The starting design was a 63-residue minibinder of four helices, set against a largely helical face of an Rpn family recombination-promoting nuclease/putative transposase from Limosilactobacillus ingluviei.

Target sequence, possibly a single domain: MTTSLAQFQATTRQLWQAWQAKTITSDLIFEMVMQNPTLCTELVQRALPELEVGPLHLVNPQQDVHSALLARAVRYDIYAQDAAGRTFVLEMQVKDERDLAERIRYYQGMMDQLLLRSGDSYRQLATFPTYVIFFCQFDYYGRGWARYRFEDREITDPLMTAHNGQHSVIFNAKASD

Starting design: MSKKEKIKKELYKSIEKLKDSKEFKKFIKENYGIDEEIVDKIFKNPDKVVELGVEFLQYLIKD

Modelled complex:
């Protein structure tokens, strides 16, 4: 009775301590956002204010299902897409595993595999520009900026873009701004 | 309606949809190691979840 109440209070305190440490909360809330197309749209609009993003829908290319419900094994094959065909993959990283650049490269290649089927013209990729967006709780590139945005550019003339539709966006939650 | 109020409304809707979703809780356990009991206790205080959700979204993207 008294021991049982004390055990309940300790467990509740431990849950709220973990919540305040933002480890469990960050994972839970991020997944809540990713399961809600309206919240996902708001997140992308805040991340890329230079874009006018309409309502996003979640796509599962294996089943062609638009669902807010959790798709377990295929969660990694789900991406968000607007009516213009812009395609968004959003990821969160709490810990710097020192491989962010490689992850971005891998996700861009994965997106192309999901967007282009055998027999499709390569020009079809022009209708599906890709935005790989990472929300990091560390500053991978070390410039102190809140946002880094990359796309392929000609080395001698960096105003000249490659026009391949690939965009990478990295947020640094630790920026002082 | 302000953008903050729109976000709060959607967070409440997301909680209502997901709090009884066995599929969501199984996903959370399998991918993050968070027990369903913990998720259930967190969702029993939706006002707090929404408050922290707004703060979390602002923390992810600094204006």
């Amino acid at each position: 009775m008294t021991t049982s109440l004390a055990q309940f209070q300790a467990t509740t305190r431990q849950l709220w301590q973990a919540w305040q440490a933002k480890t469990i909360t960050s994972d839970l809330i991020f997944e809540m956002v990713m399961q809600n197309p309206t919240l996902c749209t708001e997140l992308v609009q805040r991340a890329l204010p230079e874009l006018e993003v309409g309502p996003l829908h979640l796509v599962n290319p294996q089943q062609d299902v638009h669902s807010a419900l959790l798709a377990r094994a295929v969660r990694y094959d789900i991406y968000a897409q607007d009516a213009a065909g812009r395609t968004f993959v959003l990821e969160m990283q709490v810990k710097d595993e020192r491989d962010l650049a490689e992850r971005i490269r891998y996700y861009q290649g994965m997106m192309d595999q999901l967007l282009l089927r055998s027999g499709d013209s390569y020009r079809q990729l022009a209708t599906f520009p890709t935005y790989v967006i990472f929300f990091c709780q560390f500053d991978y590139y070390g410039r102190g900026w809140a946002r880094y945005r990359f796309e392929d550019r000609e080395i001698t003339d960096p105003l000249m873009t490659a026009h391949n539709g690939q965009h990478s966006v990295i947020f640094n939650a630790k920026a002082s701004d | 309606m302000s953008k903050k109020e729109k976000i709060k409304k959607e967070l409440y809707k997301s909680i209502e949809k997901l709090k009884d979703s066995k599929e969501f809780k199984k996903f959370i356990k399998e991918n993050y190691g968070i027990d369903e009991e913990i998720v259930d206790k967190i969702f029993k205080n939706p006002d707090k979840v929404v408050e922290l959700g707004v703060e979390f979204l602002q923390y992810l993207i600094k204006d």

All structures and binding changes here came from a computational model, and none was measured.

The binder's first helix lay across target Met32 and Leu39, its second along target Leu28 and Glu31, and its third against target Trp19, Leu28 and Met32. Its fourth helix and tail covered a hydrophobic patch that included target Phe30, Met92, Phe135 and Phe171. Each variant was made from the best binder so far, called the parent sequence.

## Variant 1

With Glu23 to Ile, Ile38 to Tyr and Phe43 to Trp in place, the binder was predicted to bind far more loosely. Of the original residues, only Phe43 had made steady contact, against target Leu28 and Met32. Tryptophan may have been too bulky there, but the model offered no reliable pose to check.

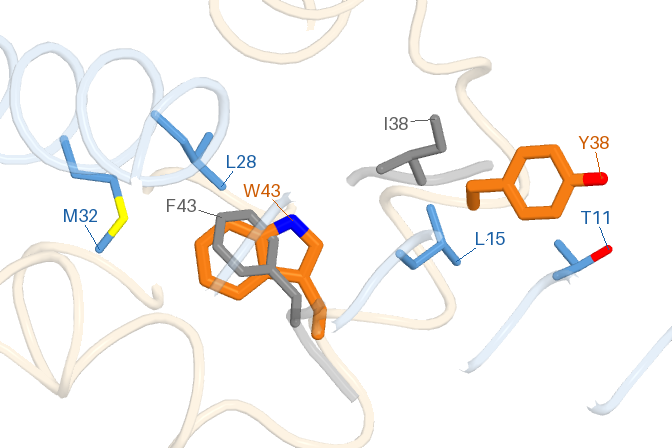
Ile38 to Tyr and Phe43 to Trp overlaid on the parent pose near target Leu28 and Met32, with old side chains gray, new ones orange and target residues blue. These views use one predicted model apiece and draw its polar contacts as dashes; some don't hold up in repeat predictions, and the text doesn't count them.

## Variant 2

By the model's reckoning, Leu18 to Lys, Glu23 to Tyr, Ile38 to Arg and Lys48 to Ala made a weaker binder. Leu18 had rested on target Met32, and Lys48 on target Trp16. The variant could not be placed with confidence, so disruption of those contacts is only a plausible cause.

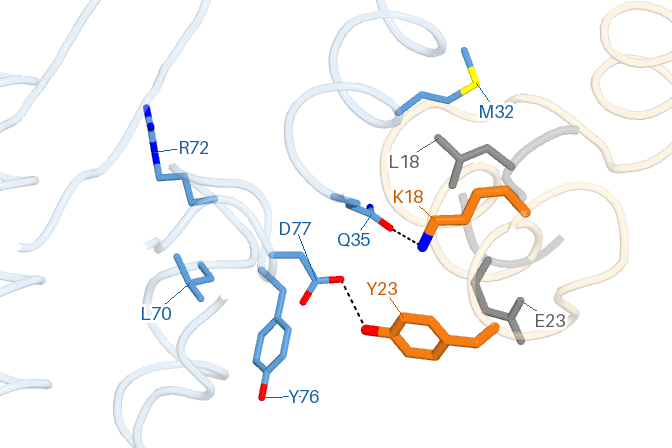
Leu18 to Lys and Glu23 to Tyr, with target Met32, Gln35 and Tyr76.

## Variant 3

With Lys3 to Glu, Ile38 to Val, Phe43 to Arg and Lys62 to Glu, the modelled grip worsened. Glu3 put a negative charge beside target Glu42, Arg43 gave up the phenylalanine's hydrophobic packing, and Glu62 lost the hydrogen bonds to the backbone of target Ala173 and Ala175. The pose shifted, and any of these changes could have contributed.

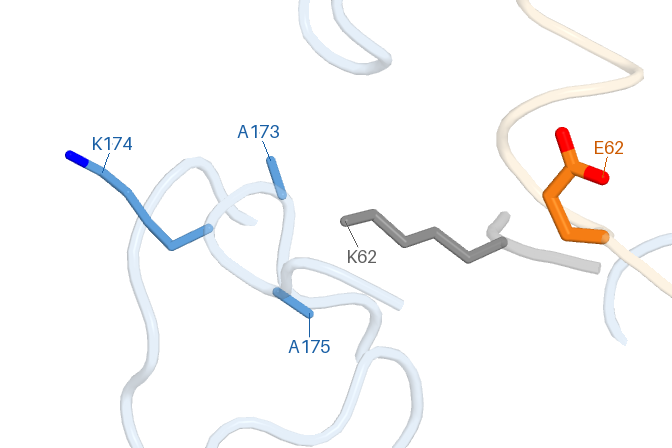
Lys62 to Glu, with target Ala173, Lys174 and Ala175.

## Variant 4

Once Tyr32 to Asn, Ile38 to Met and Phe43 to Val were introduced, predicted binding was much looser. Tyr32 had lain against target Asp27 and hydrogen-bonded to target Glu31. The shorter Asn32 and Val43 perhaps could not reach the rings' former partners, though no dependable pose emerged.

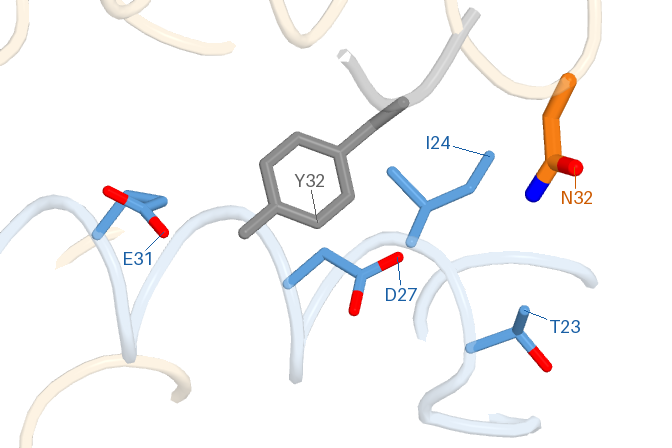
Tyr32 to Asn overlaid on the parent pose, with target Asp27 and Glu31.

## Variant 5

The model rated Lys17 to Glu, Val49 to Ile, Phe56 to Ile and Tyr59 to Ile a weaker binder than the parent sequence. Ile56 kept target Ser26 and Ile29 but no longer reached Phe30 or Met92. In a shifted pose, Ile59 met target Arg46 and Phe171 while binder Ile61 left target Leu43 and Phe135, suggesting poorer coverage of the hydrophobic patch.

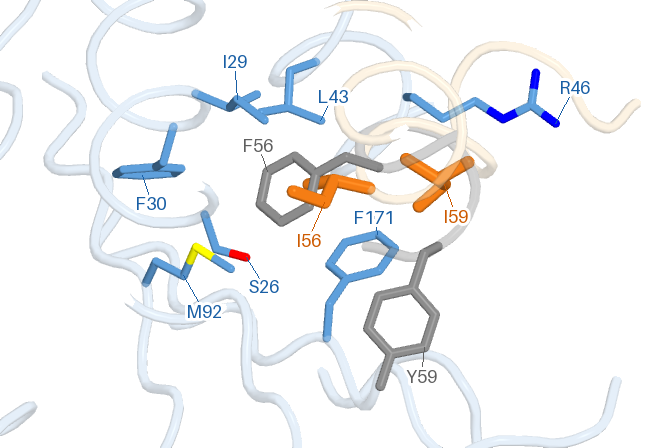
Phe56 to Ile and Tyr59 to Ile, with target Phe30, Arg46, Met92 and Phe171.

## Variant 6

With Tyr32 to Leu, Lys41 to Tyr and Tyr59 to Met, the computed grip was about the same. Leu32 lost the hydrogen bond to target Glu31, and Met59 let go of target Gln137 and Ala173. Whereas Lys41 had only grazed target Leu15, Tyr41 settled against target Thr12 and Trp16, possibly offsetting those losses. The starting design remained the parent sequence.

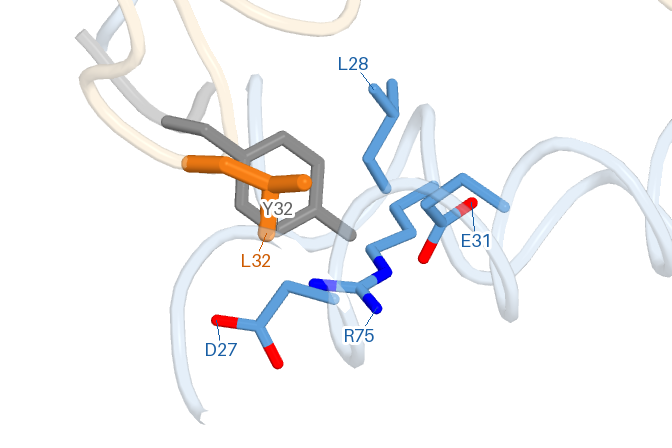
Tyr32 to Leu, with target Asp27, Leu28 and Glu31.

## Variant 7

After Lys3 to Arg, Glu10 to Tyr, Lys48 to Tyr and Leu60 to Tyr, the binder was expected to bind far more loosely. Glu10 had hydrogen-bonded to target Asn36, and Leu60 had leaned on target Phe135. Bulky tyrosines may have fitted neither site, but the pose was too uncertain to tell.

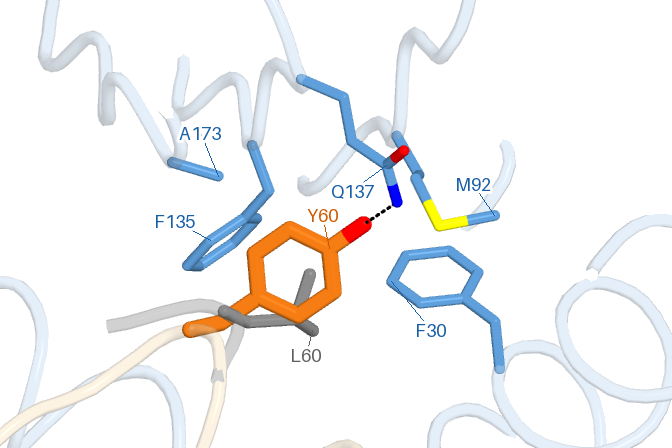
Leu60 to Tyr, with target Phe30, Met92 and Phe135.

## Variant 8

By the model's estimate, Ile28 to Met, Val49 to Thr, Tyr59 to Glu and Ile61 to Val gave a stronger binder. The longer Met28 kept target Leu28 and Glu31 and added Asp27. Val61 traded target Leu43 for Ala47 while holding Arg46, Phe135 and Phe171. Thr49 and Glu59 made only glancing contact where their predecessors had packed, so the contacts explain the gain only partly. All four mutations were carried forward.

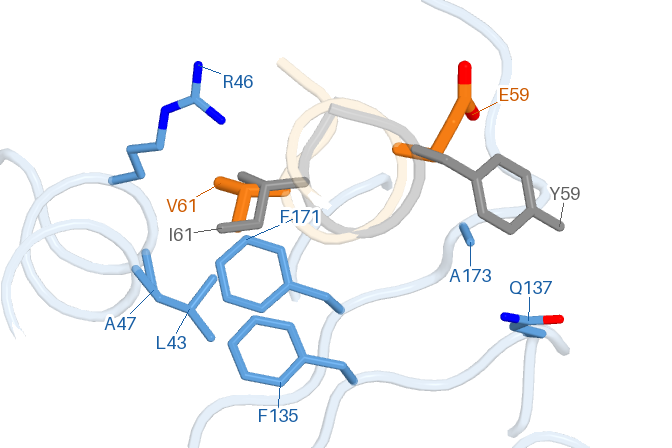
Ile61 to Val and Tyr59 to Glu, with target Arg46, Ala47, Phe135 and Ala173.

## Variant 9

With Glu23 to Met, Met28 to Trp and Phe43 to Tyr, the predicted grip was far worse. Binder Met28 and Phe43 had both pressed against target Leu28. Enlarging them together may have crowded it, although there was no trustworthy pose to show this.

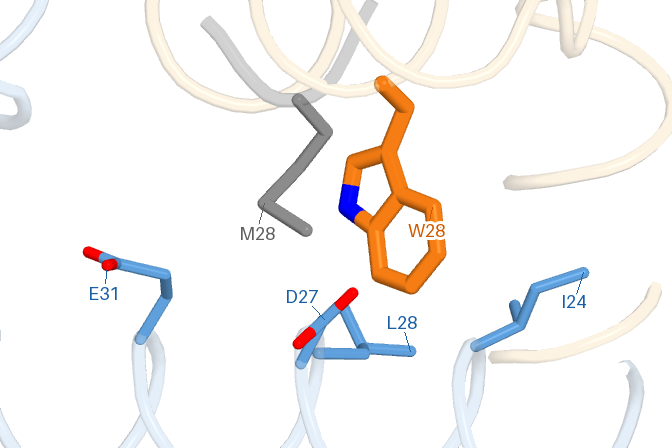
Met28 to Trp overlaid on the parent pose, with target Asp27, Leu28 and Glu31.

## Variant 10

Once Phe27 to Ala, Ile34 to Gln and Phe56 to Pro were made, computed binding loosened greatly. Gln34 gained a hydrogen bond to target Asp27, but Ala27 lost target Glu31, and Pro56 lost all the ring's packing around target Phe30. Proline lacks a backbone amide hydrogen and probably disturbed the fourth helix, consistent with the altered pose.

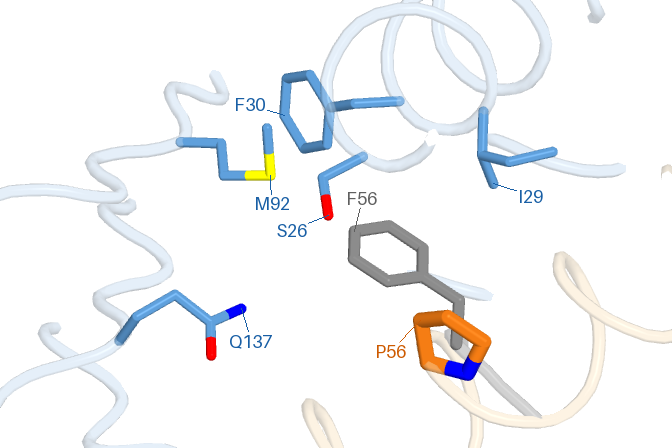
Phe56 to Pro, with target Ser26, Ile29, Phe30 and Met92.

## Variant 11

The model judged Tyr32 to His, Phe56 to Leu, Glu59 to His and Val61 to Pro a weaker binder. His32 hydrogen-bonded to target Asp27 and Glu31, and Leu56 still met target Ile29 and Phe30. Pro61, however, merely brushed target Arg46 and left Phe135 and Phe171, making the tail a likely source of the loss.

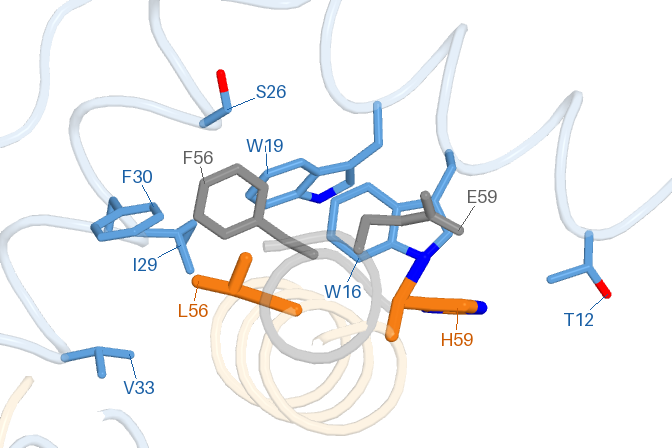
Phe56 to Leu and Glu59 to His, with target Trp16, Trp19, Ile29 and Phe30.

## Variant 12

With Lys6 to Met, Leu18 to Asn, Lys41 to Phe and Asp63 to Gln, the modelled grip improved. Neither lysine had held a steady contact, whereas Met6 lay against target Thr38 and Glu42, and Phe41 against target Leu15, Trp16 and Trp19. Asn18 loosened the contact with target Met32, and Gln63 touched the target only lightly, so the new nonpolar packing seems the likelier benefit. All four entered the parent sequence.

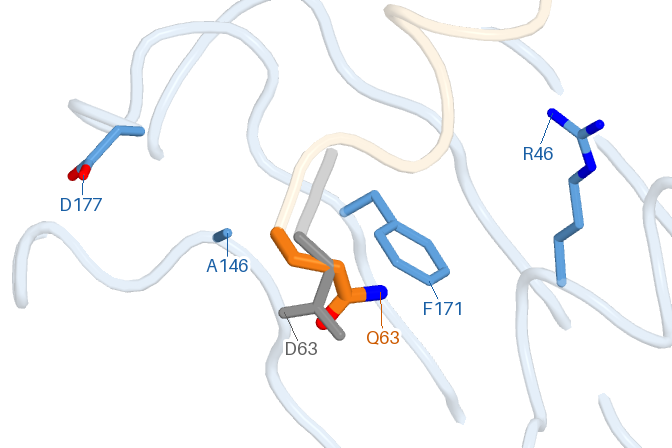
Asp63 to Gln, with target Arg46, Ala146, Phe171 and Asp177.

## Variant 13

With Asp35 to Glu, Phe43 to Leu and Phe56 to Leu in place, the binder was predicted to bind more tightly. Glu35 made no steady contact, and binder Leu43 preserved the packing on target Leu28 and Met32. Leu56 gave up target Phe30 and Met92, but binder Leu60 gained target Met92 and binder Leu57 gained target Leu43. Removing the rings may have let neighbouring side chains settle closer. This became the parent sequence.

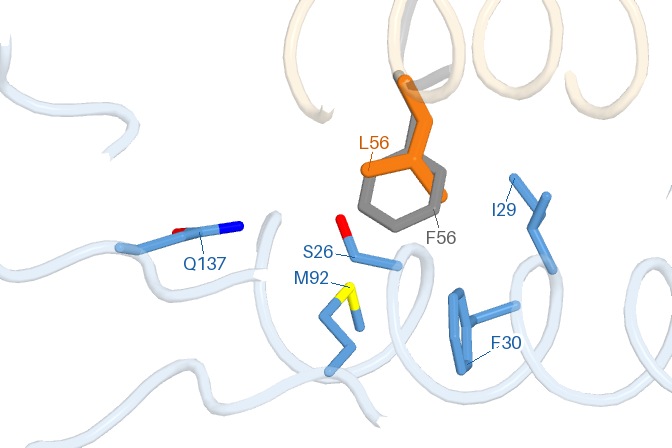
Phe56 to Leu, with target Ser26, Ile29, Phe30 and Met92.

## Variant 14

In the model's assessment, Ile15 to Met, Phe24 to His, Ile38 to Asp and Leu60 to Lys made a far weaker binder. Leu60 had nestled among target Phe30, Leu43, Met92 and Phe135, while Lys60 only skimmed target Arg46, probably because burying a charge is costly. His24 also surrendered the firm packing on target Leu28, Met32 and Gln35.

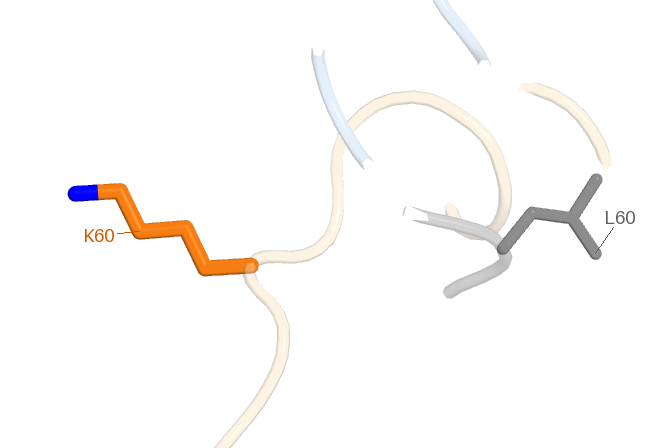
Leu60 to Lys, with the parent binder overlaid on the new pose and no target residue near enough to draw.

## Variant 15

With Phe27 to Met, Leu52 to Met and Lys62 to Ile, the computed grip was much worse. Met27 kept target Glu31 but lost Tyr76. Ile62 moved to target Ala146, forfeiting the hydrogen bond to the backbone of target Ala173. Binder Leu60 and Val61 also shed contacts, suggesting that Lys62 had helped secure the tail.

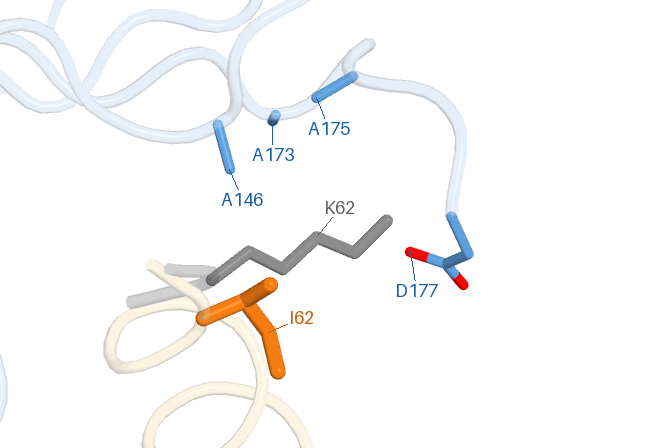
Lys62 to Ile, with target Ala146 and Ala173.

## Variant 16

After Asn45 to Arg, Lys48 to Glu and Leu56 to Tyr, predicted binding was looser. Binder positions 45 and 48 had no steady contact before or after. Tyr56 reached target Phe30 and Met92, but binder Leu57 lost target Leu43 and binder Leu60 lost target Met92. This reversed gains seen in variant 13, suggesting that a ring here competed with its neighbours.

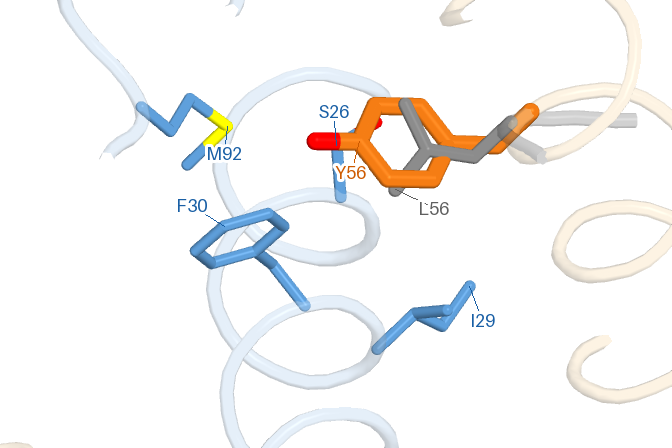
Leu56 to Tyr, with target Ser26, Ile29, Phe30 and Met92.

## Variant 17

By the model's reckoning, Phe27 to Tyr, Leu52 to Gly and Leu60 to Ile gave a much weaker binder. Tyr27 added a hydrogen bond to target Glu31, but Ile60 lost target Phe30 and Met92 while picking up Phe171. Side-chain shape may therefore matter at this position, and flexible Gly52 could also have destabilised the fourth helix.

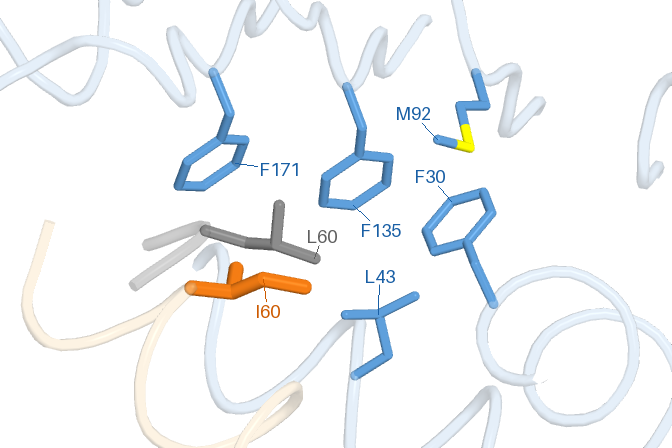
Leu60 to Ile, with target Phe30, Leu43, Met92, Phe135 and Phe171.

## Variant 18

With Lys3 to Arg, Met6 to Ile and Leu60 to Gln, the binder was expected to grip far worse. Arg3 kept the salt bridge to target Glu42, but Ile6 barely reached target Thr38. Gln60 made no lasting contact and the pose moved, plausibly because a polar amide was ill suited to the hydrophobic patch.

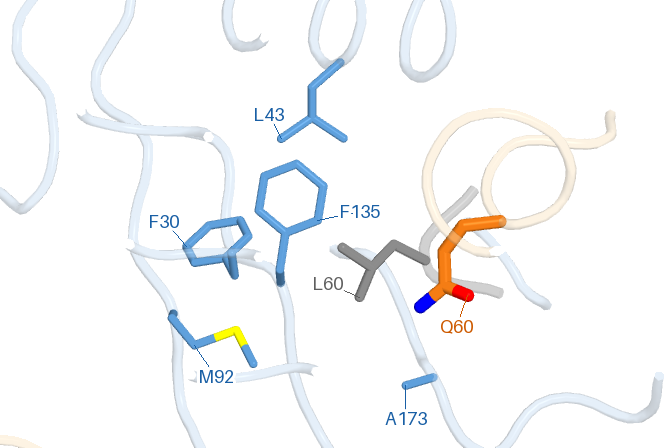
Leu60 to Gln, with target Phe30, Leu43, Met92 and Phe135.

## The resulting design

Variant 13 was the best overall, with predicted binding far stronger than that of the starting design. It combined the mutations of variants 8, 12 and 13.

Final sequence: MSKKEMIKKELYKSIEKNKDSKEFKKFMKENYGIEEEIVDFILKNPDKTVELGVELLQELVKQ

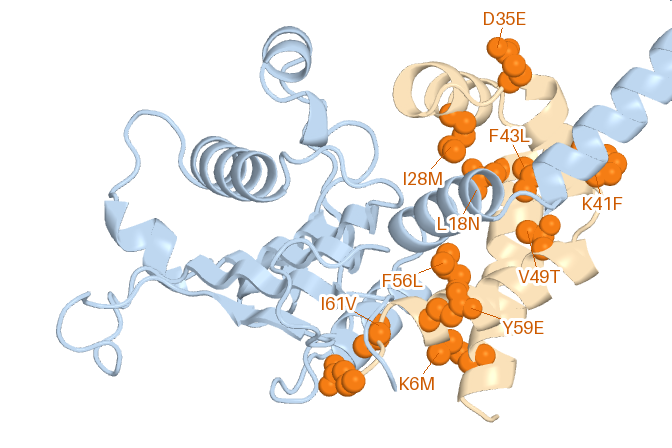
The final complex, with the target pale blue, the binder pale orange and side chains that differ from the start as orange spheres.

Because mutations always came in groups, each positional preference is an inference. The predictions most consistently favored leucine at binder position 60, against target Phe30, Leu43, Met92 and Phe135. Around it they favored compact aliphatic residues, as in binder Leu56 and Val61, followed by Lys62 hydrogen-bonding to the target backbone at Ala173.

Elsewhere, the favored design covered target Leu28 and Met32 with the hydrophobic group of binder Phe24, Met28 and Leu43. It placed binder Met6 against target Thr38 and an aromatic ring at binder position 41 near target Leu15. Binder Lys3 and Glu59 formed salt bridges with target Glu42 and Lys22 respectively, and binder Tyr32 hydrogen-bonded to target Glu31, although one variant lost that bond at no net predicted cost.

On the binder, the predictions argued against replacing Leu60 or Lys62, putting tryptophan at 28 or anything larger than phenylalanine at 43, restoring a ring at 56, placing an acid beside target Glu42, and introducing proline or glycine into the fourth helix or proline into the tail.